# A minibinder against an IraD/Gp25-like domain

The target was an IraD/Gp25-like domain-containing protein, and the starting design was a 73-residue minibinder. All structures and outcomes described here are unverified predictions from a structural model.

Target sequence: MTYGISNLTSTALTKRNHIGQSVRDILTTPVGTRVKRREYGSYIYDLIDSPGNATGASQLIAATADAIERWEPRLDLQKVSVSVGFDGKAEVALSSHIKDDGEAVTYEIKVGAAS

Starting binder sequence: NLNGGRWRADILMLVQAPDEPEPRVLTRRRLIDPGLSFFEIAALAERYIRRQAAKVPPEDLVSVNATIERIAN

The two are predicted to dock like this:
């Protein structure tokens, strides 16, 4: 019966979930595709040429850091990790603190071609 | 803010040479000087990772995991 404990922290869980939704939206929205806000999003999809190489992985780290720094000011980024394989799939993992209370959070986002 | 810490860049490469039966894991790591903005840290890490990967024939590279991480004091 863990539901009572969740009620004591419901505001923190809601904030964490809202930030997570924002992070996923930022990283999966290509810059230039949002109506009326064309600069919103990330350059991740503009940089995916050959995601099975180290150039692709390093560029994705920079694009992720840039996008989160621009569009999610509630996070204090601590770590960004990118894994890229031959199948054209990439995964971005980021670990952060929420600036308001210092709570540690981790988000994982899959990017690249769906198969 | 992102400016106040010491950061580390890591690269792990899975490399399969055509004349070897098993892939190899190559790991490289670099400490980054404190006092840089996160954008500057990411750019330095990107250059480091690219230089390390260039030492591997591109046809032999199976996968890459690249990381930048703040180091606690």
């Amino acid at each position: 019966m863990t539901y009572g404990i969740s009620n004591l922290t419901s505001t923190a869980l809601t904030k964490r979930n809202h930030i997570g939704q924002s992070v996923r939206d930022i990283l999966t929205t290509p810059v230039g595709t949002r109506v009326k806000r064309r600069e919103y999003g990330s350059y991740i999809y503009d940089l995916i040429d050959s995601p099975g190489n180290a150039t692709g992985a390093s560029q994705l780290i920079a694009a992720t850091a840039d996008a989160i720094e621009r569009w999610e000011p509630r996070l204090d980024l601590q770590k960004v990790s990118v894994s890229v394989g031959f199948d054209g799939k990439a995964e971005v993992a980021l670990s952060s603190h929420i600036k308001d209370d210092g709570e540690a959070v981790t988000y994982e986002i899959k990017v690249g071609a769906a198969s | 803010n992102l400016n106040g810490g010491r950061w580390r860049a890591d690269i792990l490469m899975l490399v399969q040479a055509p004349d070897e039966p098993e892939p190899r894991v190559l790991t490289r790591r670099r400490l980054i000087d404190p006092g840089l903005s996160f954008f500057e840290i990411a750019a330095l890490a990107e250059r480091y990772i690219r230089r390390q990967a260039a030492k591997v024939p591109p046809e032999d590279l199976v996968s890459v995991n690249a990381t930048i991480e703040r180091i606690a004091n």

The binder's third strand lay alongside a target strand, with binder Val64, Ala66, Ile68 and Arg70 making backbone hydrogen bonds to target Val84, Val82, Val80 and Gln78, respectively. The binder's first helix rested on a target helix, bringing its Phe38, Phe39, Ala42 and Glu46 against target Ala65, Asp66, Ala62 and Ser58.

Every change below was made in the binder, and each variant was compared with the working design, the best found up to that point.

## 1. Phe39Tyr, Glu46Lys, Asn65Tyr and Arg70Tyr

This variant ranked far worse. The original residues had touched target Asp66, Ser58, Ser83 and Gln78, respectively, spanning both the helical contact and the strand pairing. The variant could not be placed reliably on the target, so no new contacts could be read and no single change blamed.

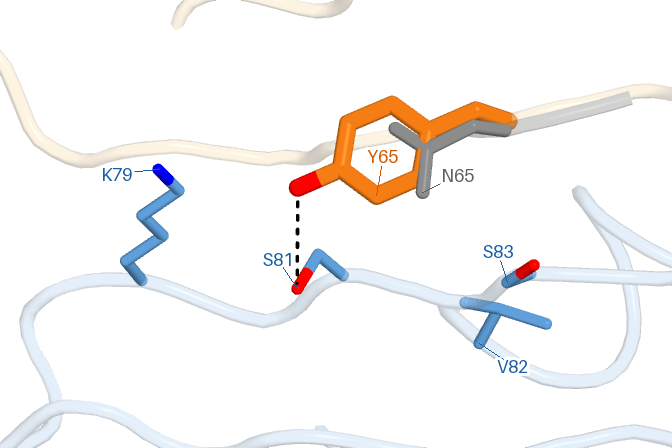
Asn65Tyr near target Ser81, Val82 and Ser83, with the old side chain in gray, the new one in orange and target residues in blue. Here and below, any dashes link polar atoms that lie close in one sampled model; the text follows the consensus of the predictions, so the two can differ.

## 2. Ser63Thr

The change was predicted to be tolerated, with no gain. Like serine, threonine only grazed target Val84 and Gly85 from the third strand, so its extra methyl group apparently found little to cover. The starting design was kept.

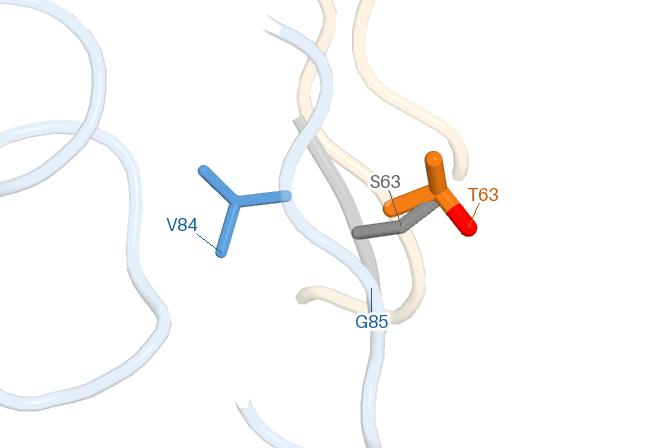
Ser63Thr beside target Val84 and Gly85.

## 3. Asn1Pro

The ranking stayed about the same. The binder's terminal asparagine had only brushed target Asp76, and proline made no lasting contact, suggesting that little depended on that encounter.

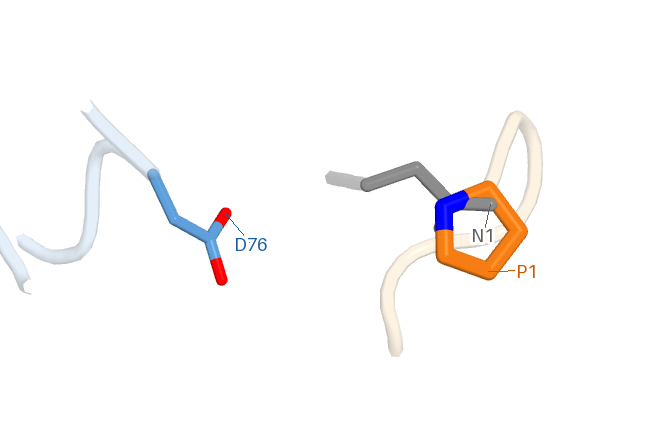
Asn1Pro near target Asp76.

## 4. Phe39Tyr, Ala53Ile, Ile68Phe and Arg70Pro

The modelled interface deteriorated sharply, and no trustworthy binding arrangement emerged. Binder Ile68 had lain against target Ile61, while Arg70 had paired with the backbone of target Gln78. Proline lacks an amide hydrogen and fits poorly in paired strands, making it a plausible cause, although the other changes could also have contributed.

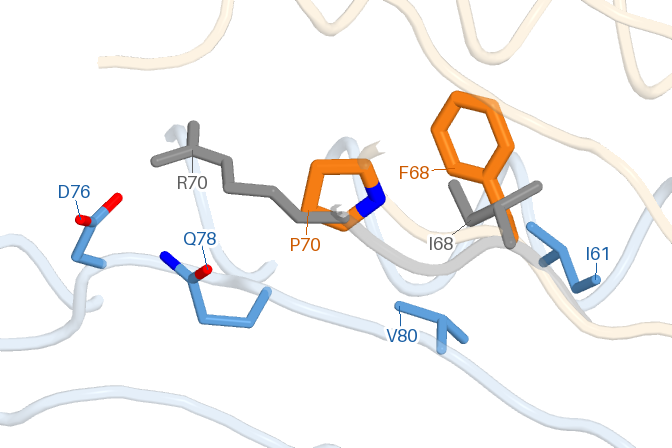
Ile68Phe and Arg70Pro with target Ile61, Asp76, Gln78 and Val80.

## 5. Leu2Val

This variant ranked level with the starting design, which was retained. The shorter valine gave up leucine's contacts with target Glu69 and Leu77. Meanwhile binder Phe38 reached target Glu69 and binder Ala66 reached target Ile61, perhaps offsetting the loss.

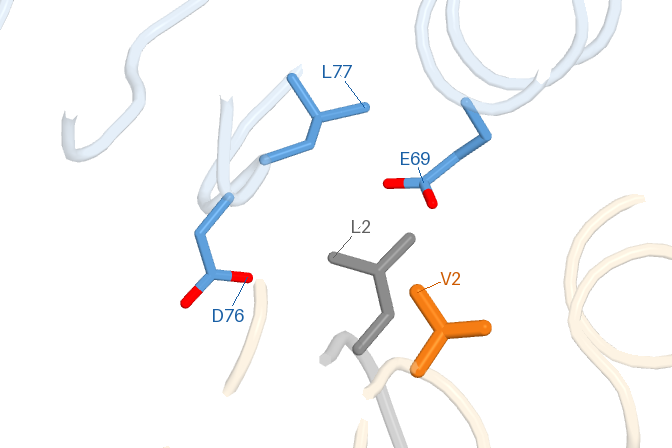
Leu2Val near target Glu69, Asp76 and Leu77.

## 6. Ala42Trp, Leu61Ile, Ser63Thr and Asn65Trp

Together these were expected to leave affinity essentially unchanged, and none was kept. In the binder helix, Trp42 extended alanine's contact with target Ala62 to Ile61, Ala65 and Val80. Binder Trp65 replaced a hydrogen bond to target Ser83 with packing on Ser81 and Ser83. Binder Leu2 and Thr67 each lost a contact, however, and the added bulk brought no net benefit.

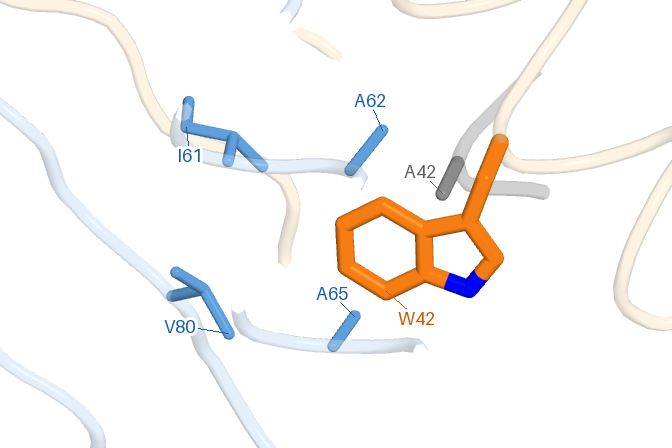
Ala42Trp against target Ile61, Ala62, Ala65 and Val80.

## 7. Leu2Asn, Ile11Val, Leu61Phe and Glu69Tyr

The combination was predicted to be neutral and was set aside. Binder Phe61 reached target Asn53 from a loop that had made no stable contact at that position, and binder Tyr69 lay against target Lys79 as glutamate had. Against the loop's gain, binder Ala53 and Arg70 lost their packing on target Ala54 and Gln78.

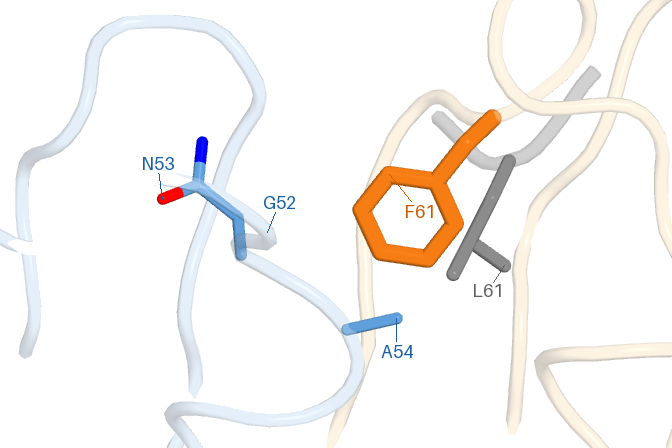
Leu61Phe beside target Gly52, Asn53 and Ala54.

## 8. Pro58Arg

The modelled interface improved, and this variant became the working design. Proline had made no sustained contact from its loop, and arginine only skimmed target Pro51 and Gly52. More happened along the binder helix: Phe38 gained target Glu69, Phe39 took over target Ala62 from Ala42, and Glu46 moved from target Ser58 to Thr55. Removing a rigid proline may have let the binder settle differently.

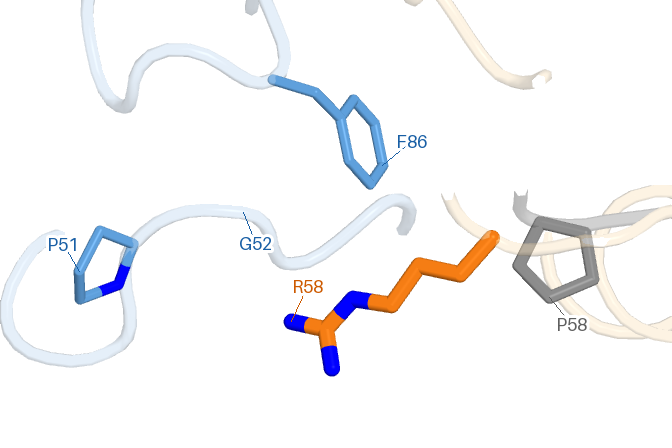
Pro58Arg near target Pro51, Gly52 and Phe86, with the old binder laid onto the new pose.

## 9. Leu2Ala, Ser63Ala, Ile68Ala and Arg70Trp

These changes were expected to reduce affinity greatly. Binder Ala68 no longer reached target Ile61. In the working design, binder Arg70 formed a salt bridge with target Asp76, hydrogen-bonded to the backbone of Leu77 and lay against Gln78; tryptophan did none of this. Both positions kept their strand-pairing bonds, suggesting that backbone pairing alone was insufficient.

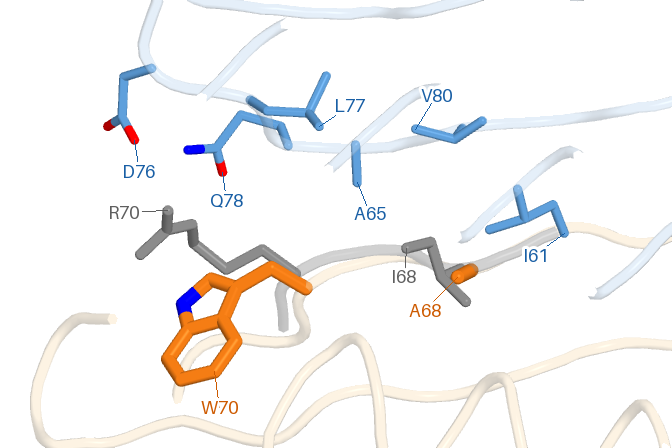
Ile68Ala and Arg70Trp with target Ile61, Asp76, Leu77, Gln78 and Val80.

## 10. Val62Ile

This conservative change ranked worse. Binder Val62, at the start of the third strand, had made a backbone hydrogen bond to target Phe86. With isoleucine that bond disappeared, as did the packing of binder Leu61 on the same target residue. The larger side chain may have unsettled this end of the pairing.

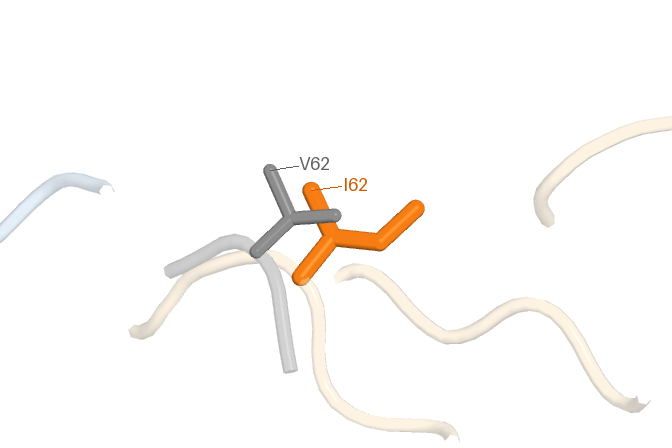
Val62Ile, with no target residue close enough to be drawn.

## 11. Asn1Pro, Leu2Pro, Asn65His and Ala66Leu

The set was predicted to be advantageous, and all four changes entered the working design. Binder Leu66 kept its backbone bond to target Val82 and alanine's contacts with target Ala57 and Ile61, while adding Ser58. It plausibly filled the space between the paired strands and the target helix more completely. Binder His65 lay on target Ser83, whereas asparagine had bonded to the Val82 backbone, and the prolines just touched target Glu69. Their separate contributions remained unresolved.

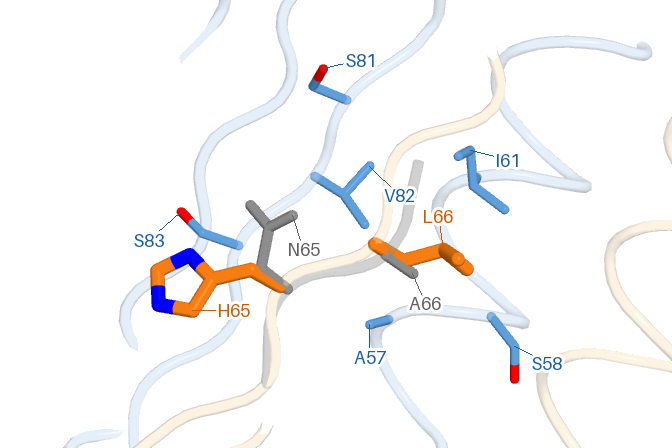
Ala66Leu and Asn65His with target Ala57, Ser58, Ile61, Val82 and Ser83.

## 12. Ala42Phe, Glu46Leu, Leu61Phe and Arg70Met

A large deterioration of the modelled interface followed. Binder Phe42 pressed on target Ile61 and Ala62, and binder Leu46 met target Ser58 where glutamate had met Thr55, but binder Leu66 lost target Ala57 and Ser58. Uncharged Met70 stayed against target Gln78 while forfeiting the salt bridge to Asp76. Aromatic residues at binder positions 42 and 61 had been tolerated in earlier combinations, so the lost charge pair was a reasonable, though unproven, suspect.

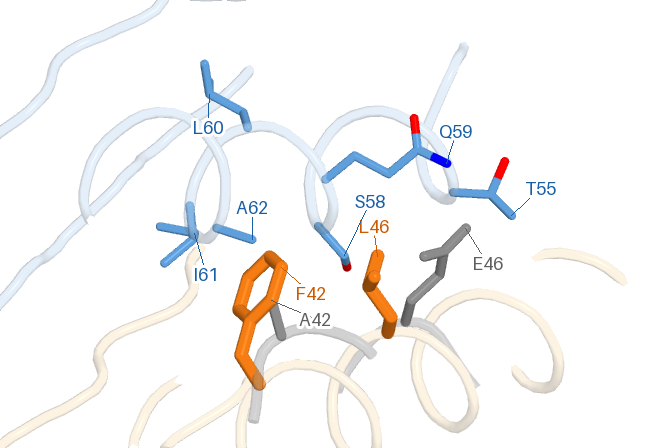
Ala42Phe and Glu46Leu beside target Thr55, Ser58, Ile61 and Ala62.

## 13. Ile32Asp

This change was expected to enhance affinity and was carried forward. Neither residue made lasting contact with the target from this loop, so local contacts did not explain the result. The effect was presumably indirect: binder Pro2, Phe38 and Phe39 gained packing on target Glu69, Val80 and Ala65, respectively.

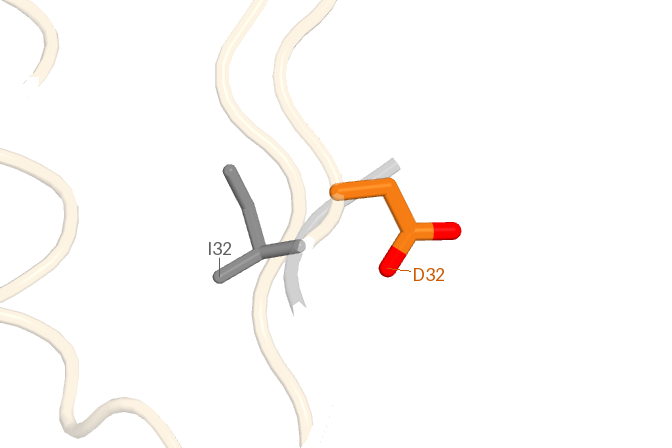
Ile32Asp, with the old binder laid onto the new pose and no target residue near enough to be drawn.

## 14. Pro2Arg, Arg50Leu, Ala53Leu and Leu66Met

The variant ranked worse than the working design. Binder Leu50 and Met66 preserved their predecessors' contacts, and Leu53 sat more closely on target Ala54. Binder Arg2, however, replaced proline's contact with target Glu69 by a close approach to the binder's own Arg70. Repulsion between those positive charges may have contributed.

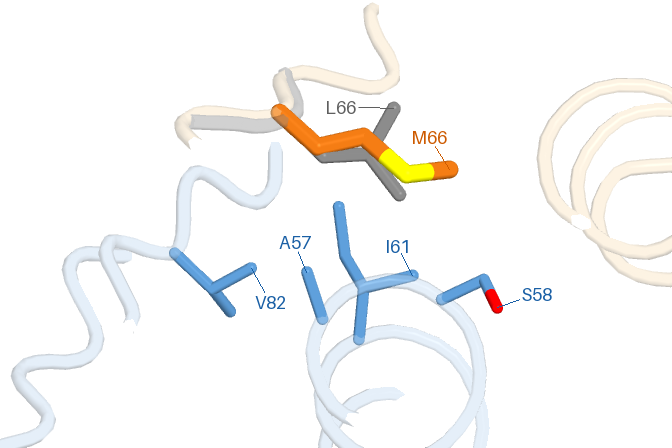
Leu66Met against target Ala57, Ser58, Ile61 and Val82.

## 15. Trp7Leu

The change was predicted to be damaging. Tryptophan had reached from the binder's first strand to target Gln78, whereas leucine made no stable contact, and binder Phe39 also lost target Ala65. The broad indole ring probably supplied reach that leucine lacked.

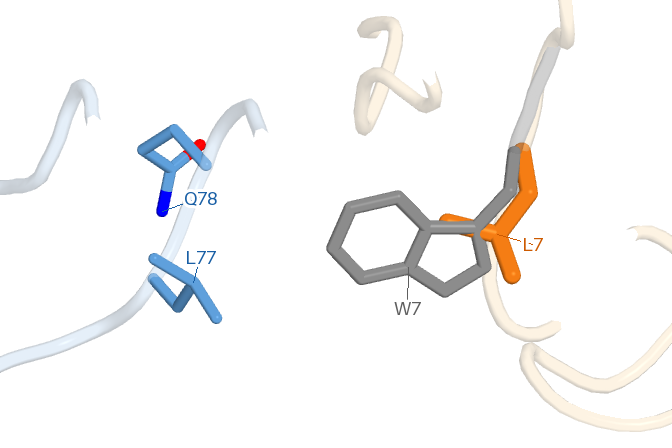
Trp7Leu near target Leu77 and Gln78.

## 16. Arg58Asn

The modelled interface neither improved nor deteriorated appreciably, and arginine was retained. It had grazed target Gly52, while asparagine grazed target Phe86. This suggested that the earlier gain at binder position 58 owed more to losing proline than to acquiring a positive charge.

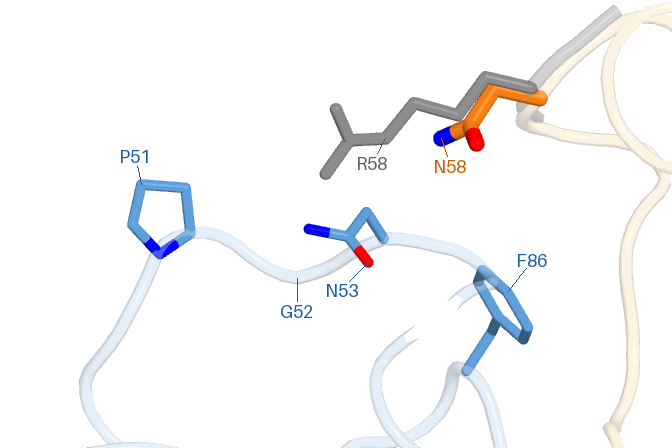
Arg58Asn near target Pro51, Gly52, Asn53 and Phe86.

## 17. Pro1Arg, Phe38Tyr, Phe39Lys and Leu61Val

Affinity was expected to fall with this combination. Binder Tyr38 kept phenylalanine's packing and added a hydrogen bond to the backbone of target Ile61. Binder Lys39 formed a salt bridge with target Asp66 but abandoned Ala62 and Ala65, while binder Val61 scarcely reached target Phe86. Binder Pro2 and Trp7 also lost their contacts. The new polar bonds apparently did not repay the lost packing.

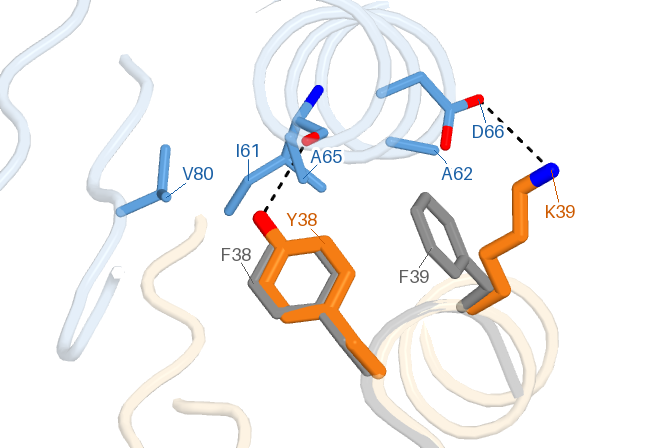
Phe38Tyr and Phe39Lys with target Ile61, Ala62, Ala65, Asp66 and Val80.

## What the target asks of a binder

The best design was variant 13, which carried Asn1Pro, Leu2Pro, Ile32Asp, Pro58Arg, Asn65His and Ala66Leu. It ranked far better than the starting design, and its interface was predicted with confidence.

Final binder sequence: PPNGGRWRADILMLVQAPDEPEPRVLTRRRLDDPGLSFFEIAALAERYIRRQAAKVPREDLVSVHLTIERIAN

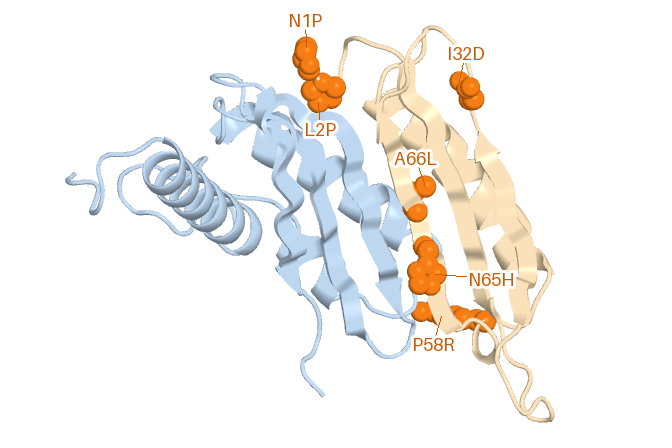
The whole final complex, with the target in pale blue, the binder in pale orange and side chains that differ from the start as orange spheres.

The predictions favored an unbroken strand pairing, with binder positions 62, 64, 66, 68 and 70 bonded to the target backbone from Phe86 to Gln78. Along it, they favored valine at 62, aliphatic Leu66 and Ile68 against target Ile61, and a long, positive side chain at 70 to reach target Asp76. Every variant that replaced binder Arg70 ranked far worse, although each carried other changes too.

Around the strand, the predictions favored aromatic packing: binder Phe38 and Phe39 over target Ile61, Ala62, Ala65 and Val80, and binder Trp7 on target Gln78. In the binder's loops, aspartate was preferred to isoleucine at 32, and a polar residue to proline at 58.

They argued against enlarging binder Val62 or shrinking Trp7 and, less directly, against placing a positive charge beside Arg70 or trading nonpolar packing for polar bonds. Extra bulk at binder position 42 brought no evident reward in the combinations tried.